Target, a carboxypeptidase regulatory-like domain-containing protein from Komagataeibacter: MSTVTSVLCRRLWLVLGLVPLASGLAGWRSASAKQVGLEPETLAWSQQAGSANIRGVGFSTFFKPDRPRSVRGHQVTTTCSGRDVQLIPQNTYTGKLVDRMFRHNRADDPRMVTVEVAQFIRHTTCDSEGQFAFPNVPAGAWYVVTTVGPVDKPGGVIVKDASTIDNHTTIVRAQWKWGWPPSWRHPPSLW

Starting design, a 63-residue minibinder: MYIDGFKLKPSDVTQVLSNDDGTEVIVRFRVKNEDGKPYVVLPFFVKVDGRYYVDEYIIIPAD

Predicted starting complex, target first:
Amino acid sequence: MSTVTSVLCRRLWLVLGLVPLASGLAGWRSASAKQVGLEPETLAWSQQAGSANIRGVGFSTFFKPDRPRSVRGHQVTTTCSGRDVQLIPQNTYTGKLVDRMFRHNRADDPRMVTVEVAQFIRHTTCDSEGQFAFPNVPAGAWYVVTTVGPVDKPGGVIVKDASTIDNHTTIVRAQWKWGWPPSWRHPPSLW
Amino acid sequence: MYIDGFKLKPSDVTQVLSNDDGTEVIVRFRVKNEDGKPYVVLPFFVKVDGRYYVDEYIIIPAD
Repeated sequence: MSTVTSVLCRRLWLVLGLVPLASGLAGWRSASAKQVGLEPETLAWSQQAGSANIRGVGFSTFFKPDRPRSVRGHQVTTTCSGRDVQLIPQNTYTGKLVDRMFRHNRADDPRMVTVEVAQFIRHTTCDSEGQFAFPNVPAGAWYVVTTVGPVDKPGGVIVKDASTIDNHTTIVRAQWKWGWPPSWRHPPSLW
Repeated sequence: MYIDGFKLKPSDVTQVLSNDDGTEVIVRFRVKNEDGKPYVVLPFFVKVDGRYYVDEYIIIPAD
């Protein structure tokens, strides 16, 4: 019976393989300690309508032990259902911004997301299945930022790179992997 | 096709999302478990050497 009940969790572990997040985060690892201005002229391309589309799913799968430090437990999938999704055009400043969002596990802090940068950020909401869309966006490089977990809890911030091409749809899997076990707080460090 | 005990038939498909070259596809199935409770199963397909494989999937209770 436990084999059948745990098939979902085991198949998720076996099927998932490791989706490396390193490529999405490699850019911010190279950032120096220097202060970087927004340079809004480098983001003006993002403020017009385009012909590209983004479709995605925000989720995390983690092992939930039956009690703290137990080796017994089961796999749980949580999504970004009901959560905001931010589409942020990439430059050096926004790369540091999304790094701060991730490290502080806060995507909407007005000390980080000032009025100046907020004008470049597009928003949508994940549906009840954790799906989101950004239709008719310009071609370019973006960060997709969302939060997974029940909306009545802090959740965990996810940051994902996405590239768009005119007249094309880009599929985004906004996920991170748990080795063991997430709280509904900050996800493990991606370093 | 079976994923975690759910039999997934083409008639259960309610959505197909694909990038333009078809190398990444998300398919939504609406199915019921043995007790008749509704679920959504979302397999994530990747195309490798002309063949599709389920790279990952999620299962969500549906309402």

The site lies mainly on the target's strands. It offers hydrophobic side chains (Val57, Phe59, Ile171), charged ones (Arg55, Glu129, Arg173) and polar ones (Thr77, Thr79, Gln131, Gln175), with His168 and Thr169 at one strand's end. Every structure and outcome here is a computed prediction, with no binding experiment behind it.

Each step makes one substitution in the reference, the best design so far, which at first is the starting design.

## Step 1: D4W

Problem: Would D4W help or hurt the predicted interaction with the target?

Solution: Hurt. Binder position 4 lies in a loop, and neither Asp nor Trp holds a steady contact with the target. The binder's pose shifts, so the bulky indole may disturb the fit indirectly. The reference keeps Asp4.

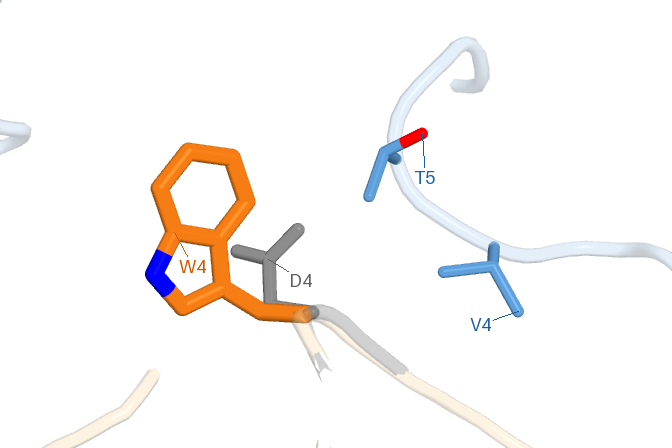
D4W near target Val4 and Thr5, with the old binder laid onto the new pose, the old side chain gray, the new one orange and target residues blue. Only one of the repeated predictions is pictured each time, with dashes for its possible hydrogen bonds; only those that persist from model to model count as bonds in the text.

## Step 2: S18L

Problem: Should S18L go into an affinity-maturation round?

Solution: No; it is predicted to undermine binding. On the binder's third strand, Ser18 only grazes target Thr169 and Ile171, and Leu does no more. The larger hydrophobic side chain gains no real packing, though the contacts do not explain why it does worse. Ser18 stays.

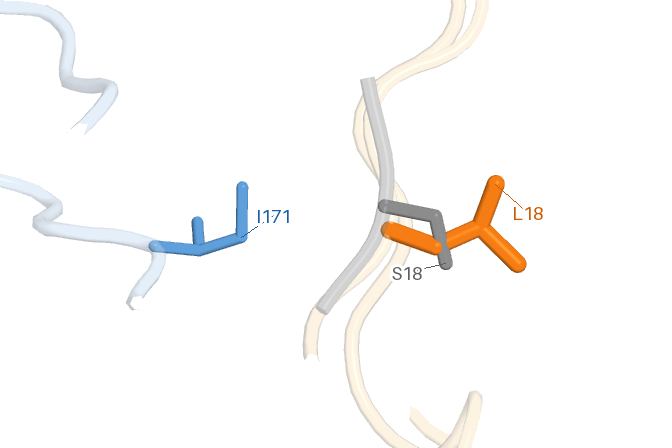
S18L beside target Ile171.

## Step 3: E56F

Problem: Does E56F favour or disfavour binding in the prediction?

Solution: It strongly disfavours it. Glu56, on the binder's sixth strand, rests against target Phe59 and hydrogen-bonds to target Gln175. Phe packs against Phe59 and Arg173 but cannot make that bond. Elsewhere, binder Asp20 gains a hydrogen bond to target His168, while binder Phe44 loses its contact with Phe59. The new ring may both remove a useful polar group and compete with Phe44. Glu56 is kept.

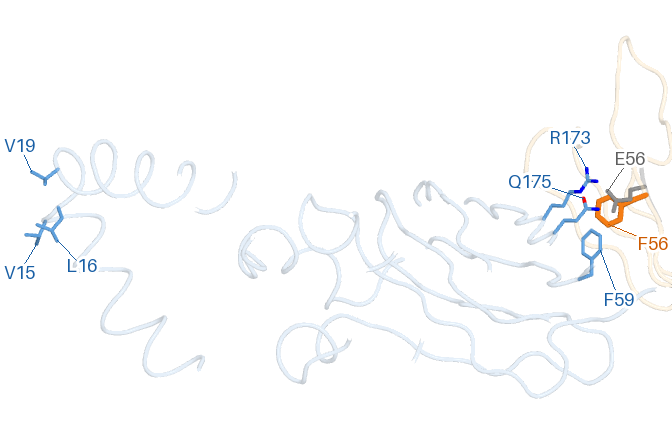
E56F with target residues including Phe59, Arg173 and Gln175.

## Step 4: F44W

Problem: Might F44W make this a weaker predicted binder?

Solution: Yes, a much weaker one. Phe44, on the binder's fifth strand, lies against target Val57, Phe59 and Arg173, a surface that suits a flat, nonpolar ring. With Trp, the binder can no longer be placed reliably on the target. The larger indole plausibly does not fit, and Phe44 remains.

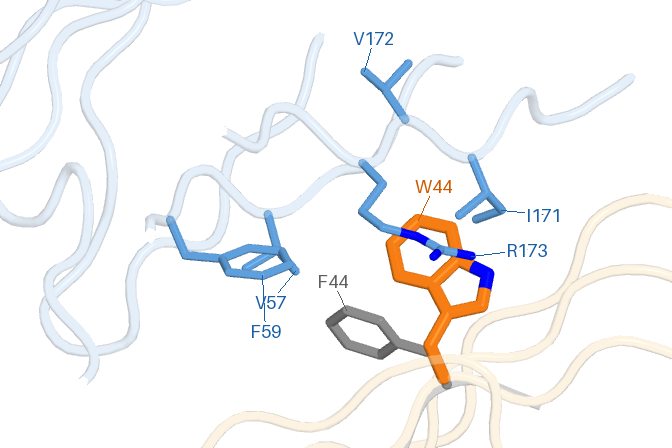
F44W with target residues including Val57, Phe59 and Arg173.

## Step 5: I60L

Problem: Is the I60L variant expected to retain less affinity than the reference?

Solution: No, about the same. On the binder's sixth strand, Ile60 and its isomer Leu both sit against target Thr79 and Glu129. This spot seems indifferent to where the side chain branches. With nothing gained, the reference keeps Ile60.

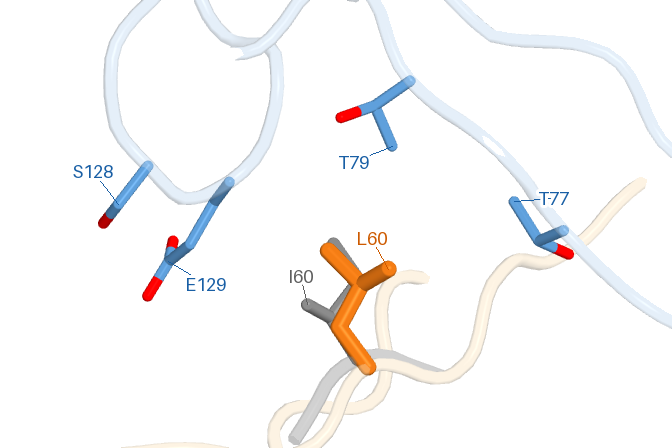
I60L with target Thr77, Thr79, Ser128 and Glu129.

## Step 6: V46I

Problem: Would V46I help or hurt the modelled interaction?

Solution: Neither, really. Val46, on the binder's fifth strand, merely brushes target Arg173, as does Ile. One extra carbon at the rim of the interface apparently changes little, so Val46 stays.

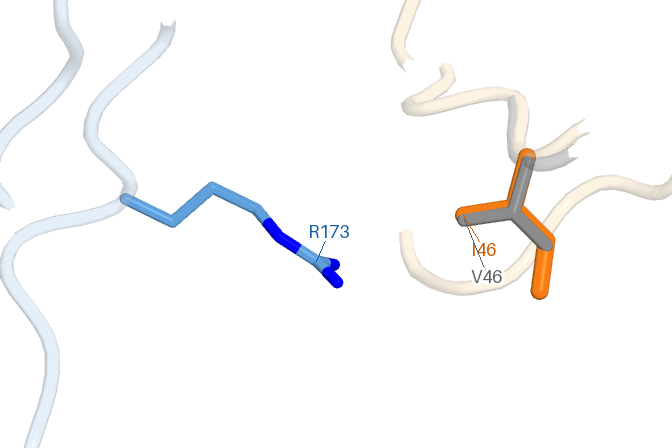
V46I beside target Arg173.

## Step 7: Q15Y

Problem: Does Q15Y belong in an affinity-maturation round?

Solution: No; it is predicted to undermine binding severely. Gln15, on the binder's third strand, hydrogen-bonds to target Gln131. Tyr also makes such a bond, but the pose shifts, with binder Leu17 now reaching target Ile171 and binder Asp20 bonding to target His168. Accommodating the long, rigid side chain may force a poorer overall fit despite these added contacts. Gln15 is retained.

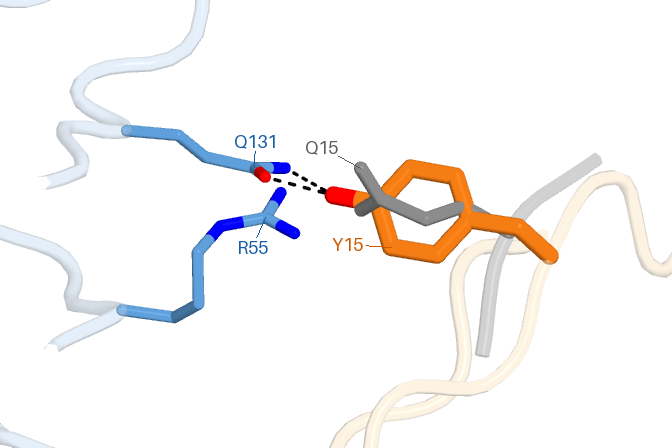
Q15Y with target Arg55 and Gln131.

## Step 8: D4S

Problem: Does D4S favour or disfavour predicted binding?

Solution: Neither, it seems. Like Asp, Ser in this binder loop has no lasting contact with the target. The negative charge thus appears dispensable, which suggests that the trouble with Trp lies in its bulk or hydrophobicity. The reference is unchanged.

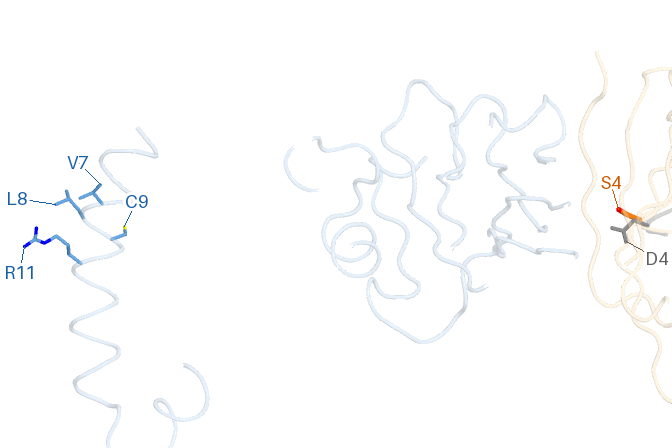
D4S near target Val7, Leu8, Cys9 and Arg11.

## Step 9: F44N

Problem: Might F44N make the design a weaker binder in the model?

Solution: Yes, far weaker. As with Trp, no dependable pose emerges. Small, polar Asn is probably a poor substitute for the ring that covers target Val57, Phe59 and Arg173, so this binder position seems sensitive to both size and polarity. Phe44 stays.

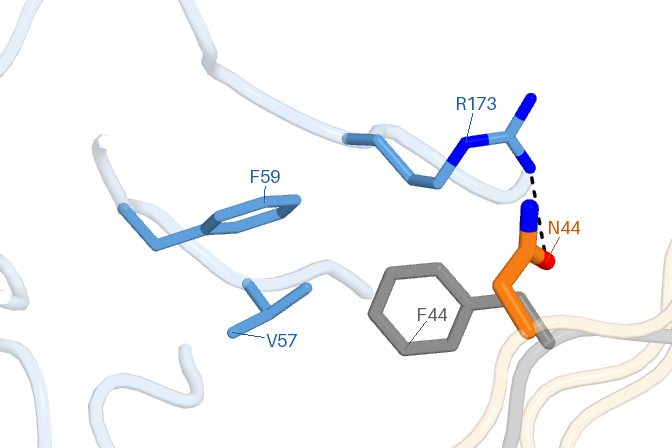
F44N with target Val57, Phe59 and Arg173.

## Step 10: L17I

Problem: Is the L17I variant predicted to retain less affinity than the reference?

Solution: No, it is predicted to hold more. On the binder's third strand, both Leu and Ile lean on target Arg55, whose long side chain offers nonpolar surface. The contacts do not account for the gain, but beta-branched residues such as Ile generally favour strands and may steady this one. L17I enters the reference.

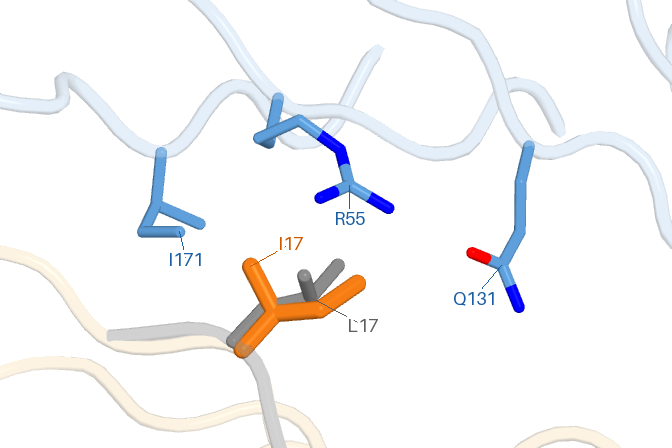
L17I with target Arg55, Gln131 and Ile171.

## Step 11: D20T

Problem: Would D20T help or hurt the computed interaction?

Solution: Help. Asp20, in a binder loop, packs against target His168 and hydrogen-bonds to the backbone of target Thr169. Thr keeps both interactions and adds a hydrogen bond between its own backbone and that of Thr169, although binder Asp55 stops packing against target Arg173. Thr may hold the loop in a shape better suited to pairing with the target strand. D20T is carried forward alongside L17I.

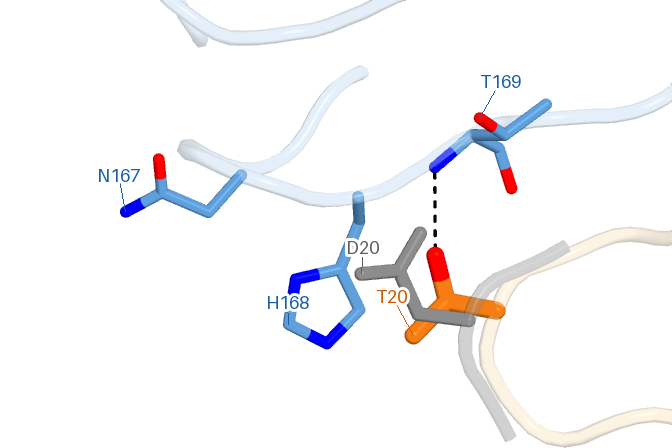
D20T with target Asn167, His168 and Thr169.

## Step 12: E56N

Problem: Should E56N go into an affinity-maturation round?

Solution: It is optional; predicted binding seems unaffected. In the current reference, binder Glu56 touches target Phe59, forms a salt bridge with Arg173 and hydrogen-bonds to Gln175. The shorter, neutral Asn keeps only the Gln175 bond. Meanwhile, binder Glu24 gains a salt bridge to Arg173, and binder Ile59 a backbone hydrogen bond to target Thr77, which may offset the losses. Set beside Phe, this suggests that polarity matters more here than charge. Glu56 remains.

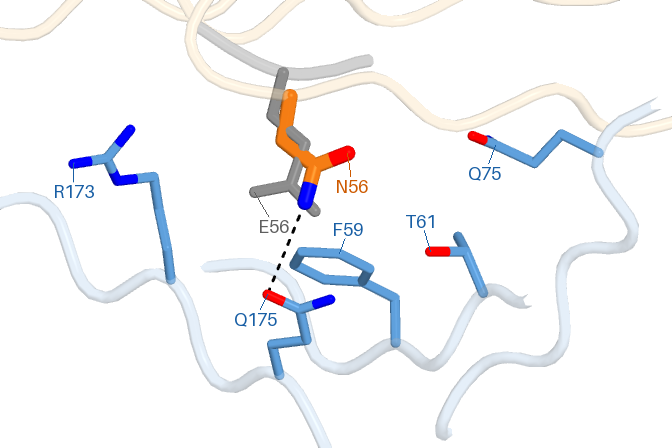
E56N with target residues including Phe59, Arg173 and Gln175.

## Step 13: Q15L

Problem: Does Q15L favour or disfavour modelled binding?

Solution: It disfavours it. Leu cannot reproduce the hydrogen bond from binder Gln15 to target Gln131 and hardly reaches that residue. Since Tyr keeps the bond and still fares badly, the position seems to need both a polar group and a suitable shape. Gln15 stays.

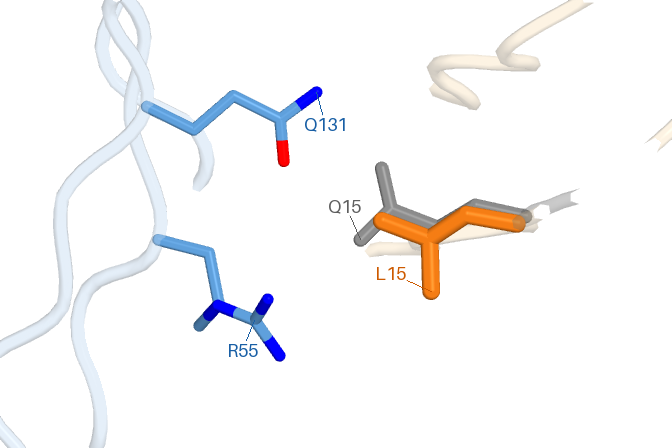
Q15L with target Arg55 and Gln131.

## Step 14: F44L

Problem: Might F44L leave the design a weaker predicted binder?

Solution: Yes, weaker, though the setback is smaller than with Trp or Asn. Binder Leu44 still packs against target Phe59 and Arg173 but loses Val57. It seems to have the right nonpolar character without the reach of the phenyl ring. Phe44 is kept.

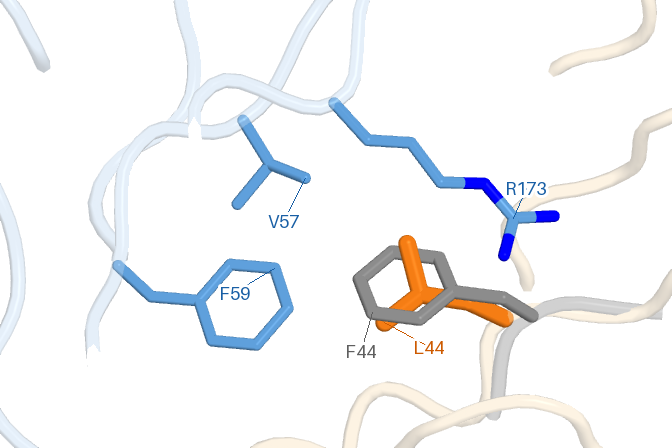
F44L with target Val57, Phe59 and Arg173.

## Step 15: P43V

Problem: Does the P43V variant retain less computed affinity than the reference?

Solution: No, it is predicted to hold more. Neither Pro nor Val at this position on the binder's fifth strand touches the target steadily, so direct contacts offer no explanation. Pro lacks a backbone NH and tends to disrupt strands, whereas Val favours them and may better support the neighbouring Phe44. P43V joins the reference.

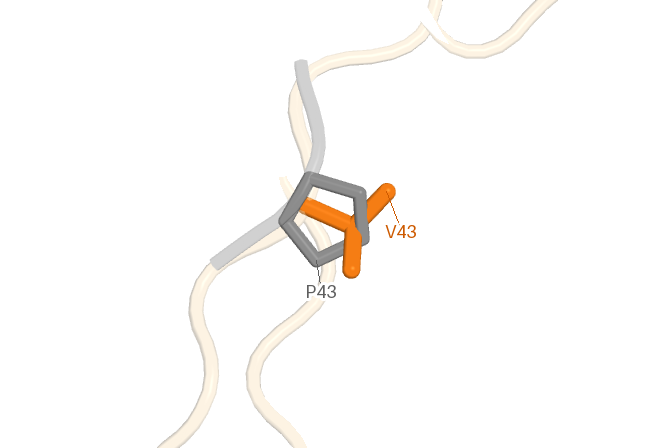
P43V, with no target residue close enough to be drawn.

## The resulting design

The best design combines L17I, D20T and P43V. It is predicted to bind far better than the starting design, and its interface is modelled with confidence.

Final sequence: MYIDGFKLKPSDVTQVISNTDGTEVIVRFRVKNEDGKPYVVLVFFVKVDGRYYVDEYIIIPAD

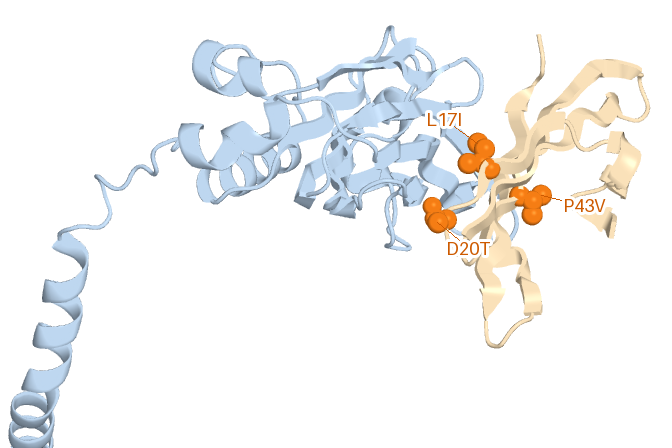
The whole final complex, with the target pale blue, the binder pale orange and the side chains that differ from the start as orange spheres.

## What this target wants

The predictions favour a hydrophobic centre, with binder Phe44 over target Val57, Phe59 and Arg173. In the final model, binder Leu42 also meets Val57, Ile58 meets Phe59 and Thr77, and Glu24 and Ile26 rest on Ile171. Around them, binder Arg28 and Asp55 form salt bridges with target Glu129 and Arg173. Apart from Phe44, these residues are untested.

The preferred side chains elsewhere on the binder are Gln15 for bonding to target Gln131, Ile17 against Arg55, and Thr20 for pairing with the backbone of Thr169. Position 56 does best with a polar residue, Glu or Asn, although the final model shows Glu56 only packing against Phe59. Val is favoured over Pro at 43, probably for the strand's sake, while positions 46 and 60 tolerate the conservative swaps tried.

The predictions argue against replacing Phe44 with anything larger, smaller or polar among the residues tried, against Tyr or Leu at 15, and against Phe at 56. They also discourage adding hydrophobic bulk where it finds nothing to pack against, as at 4 and 18.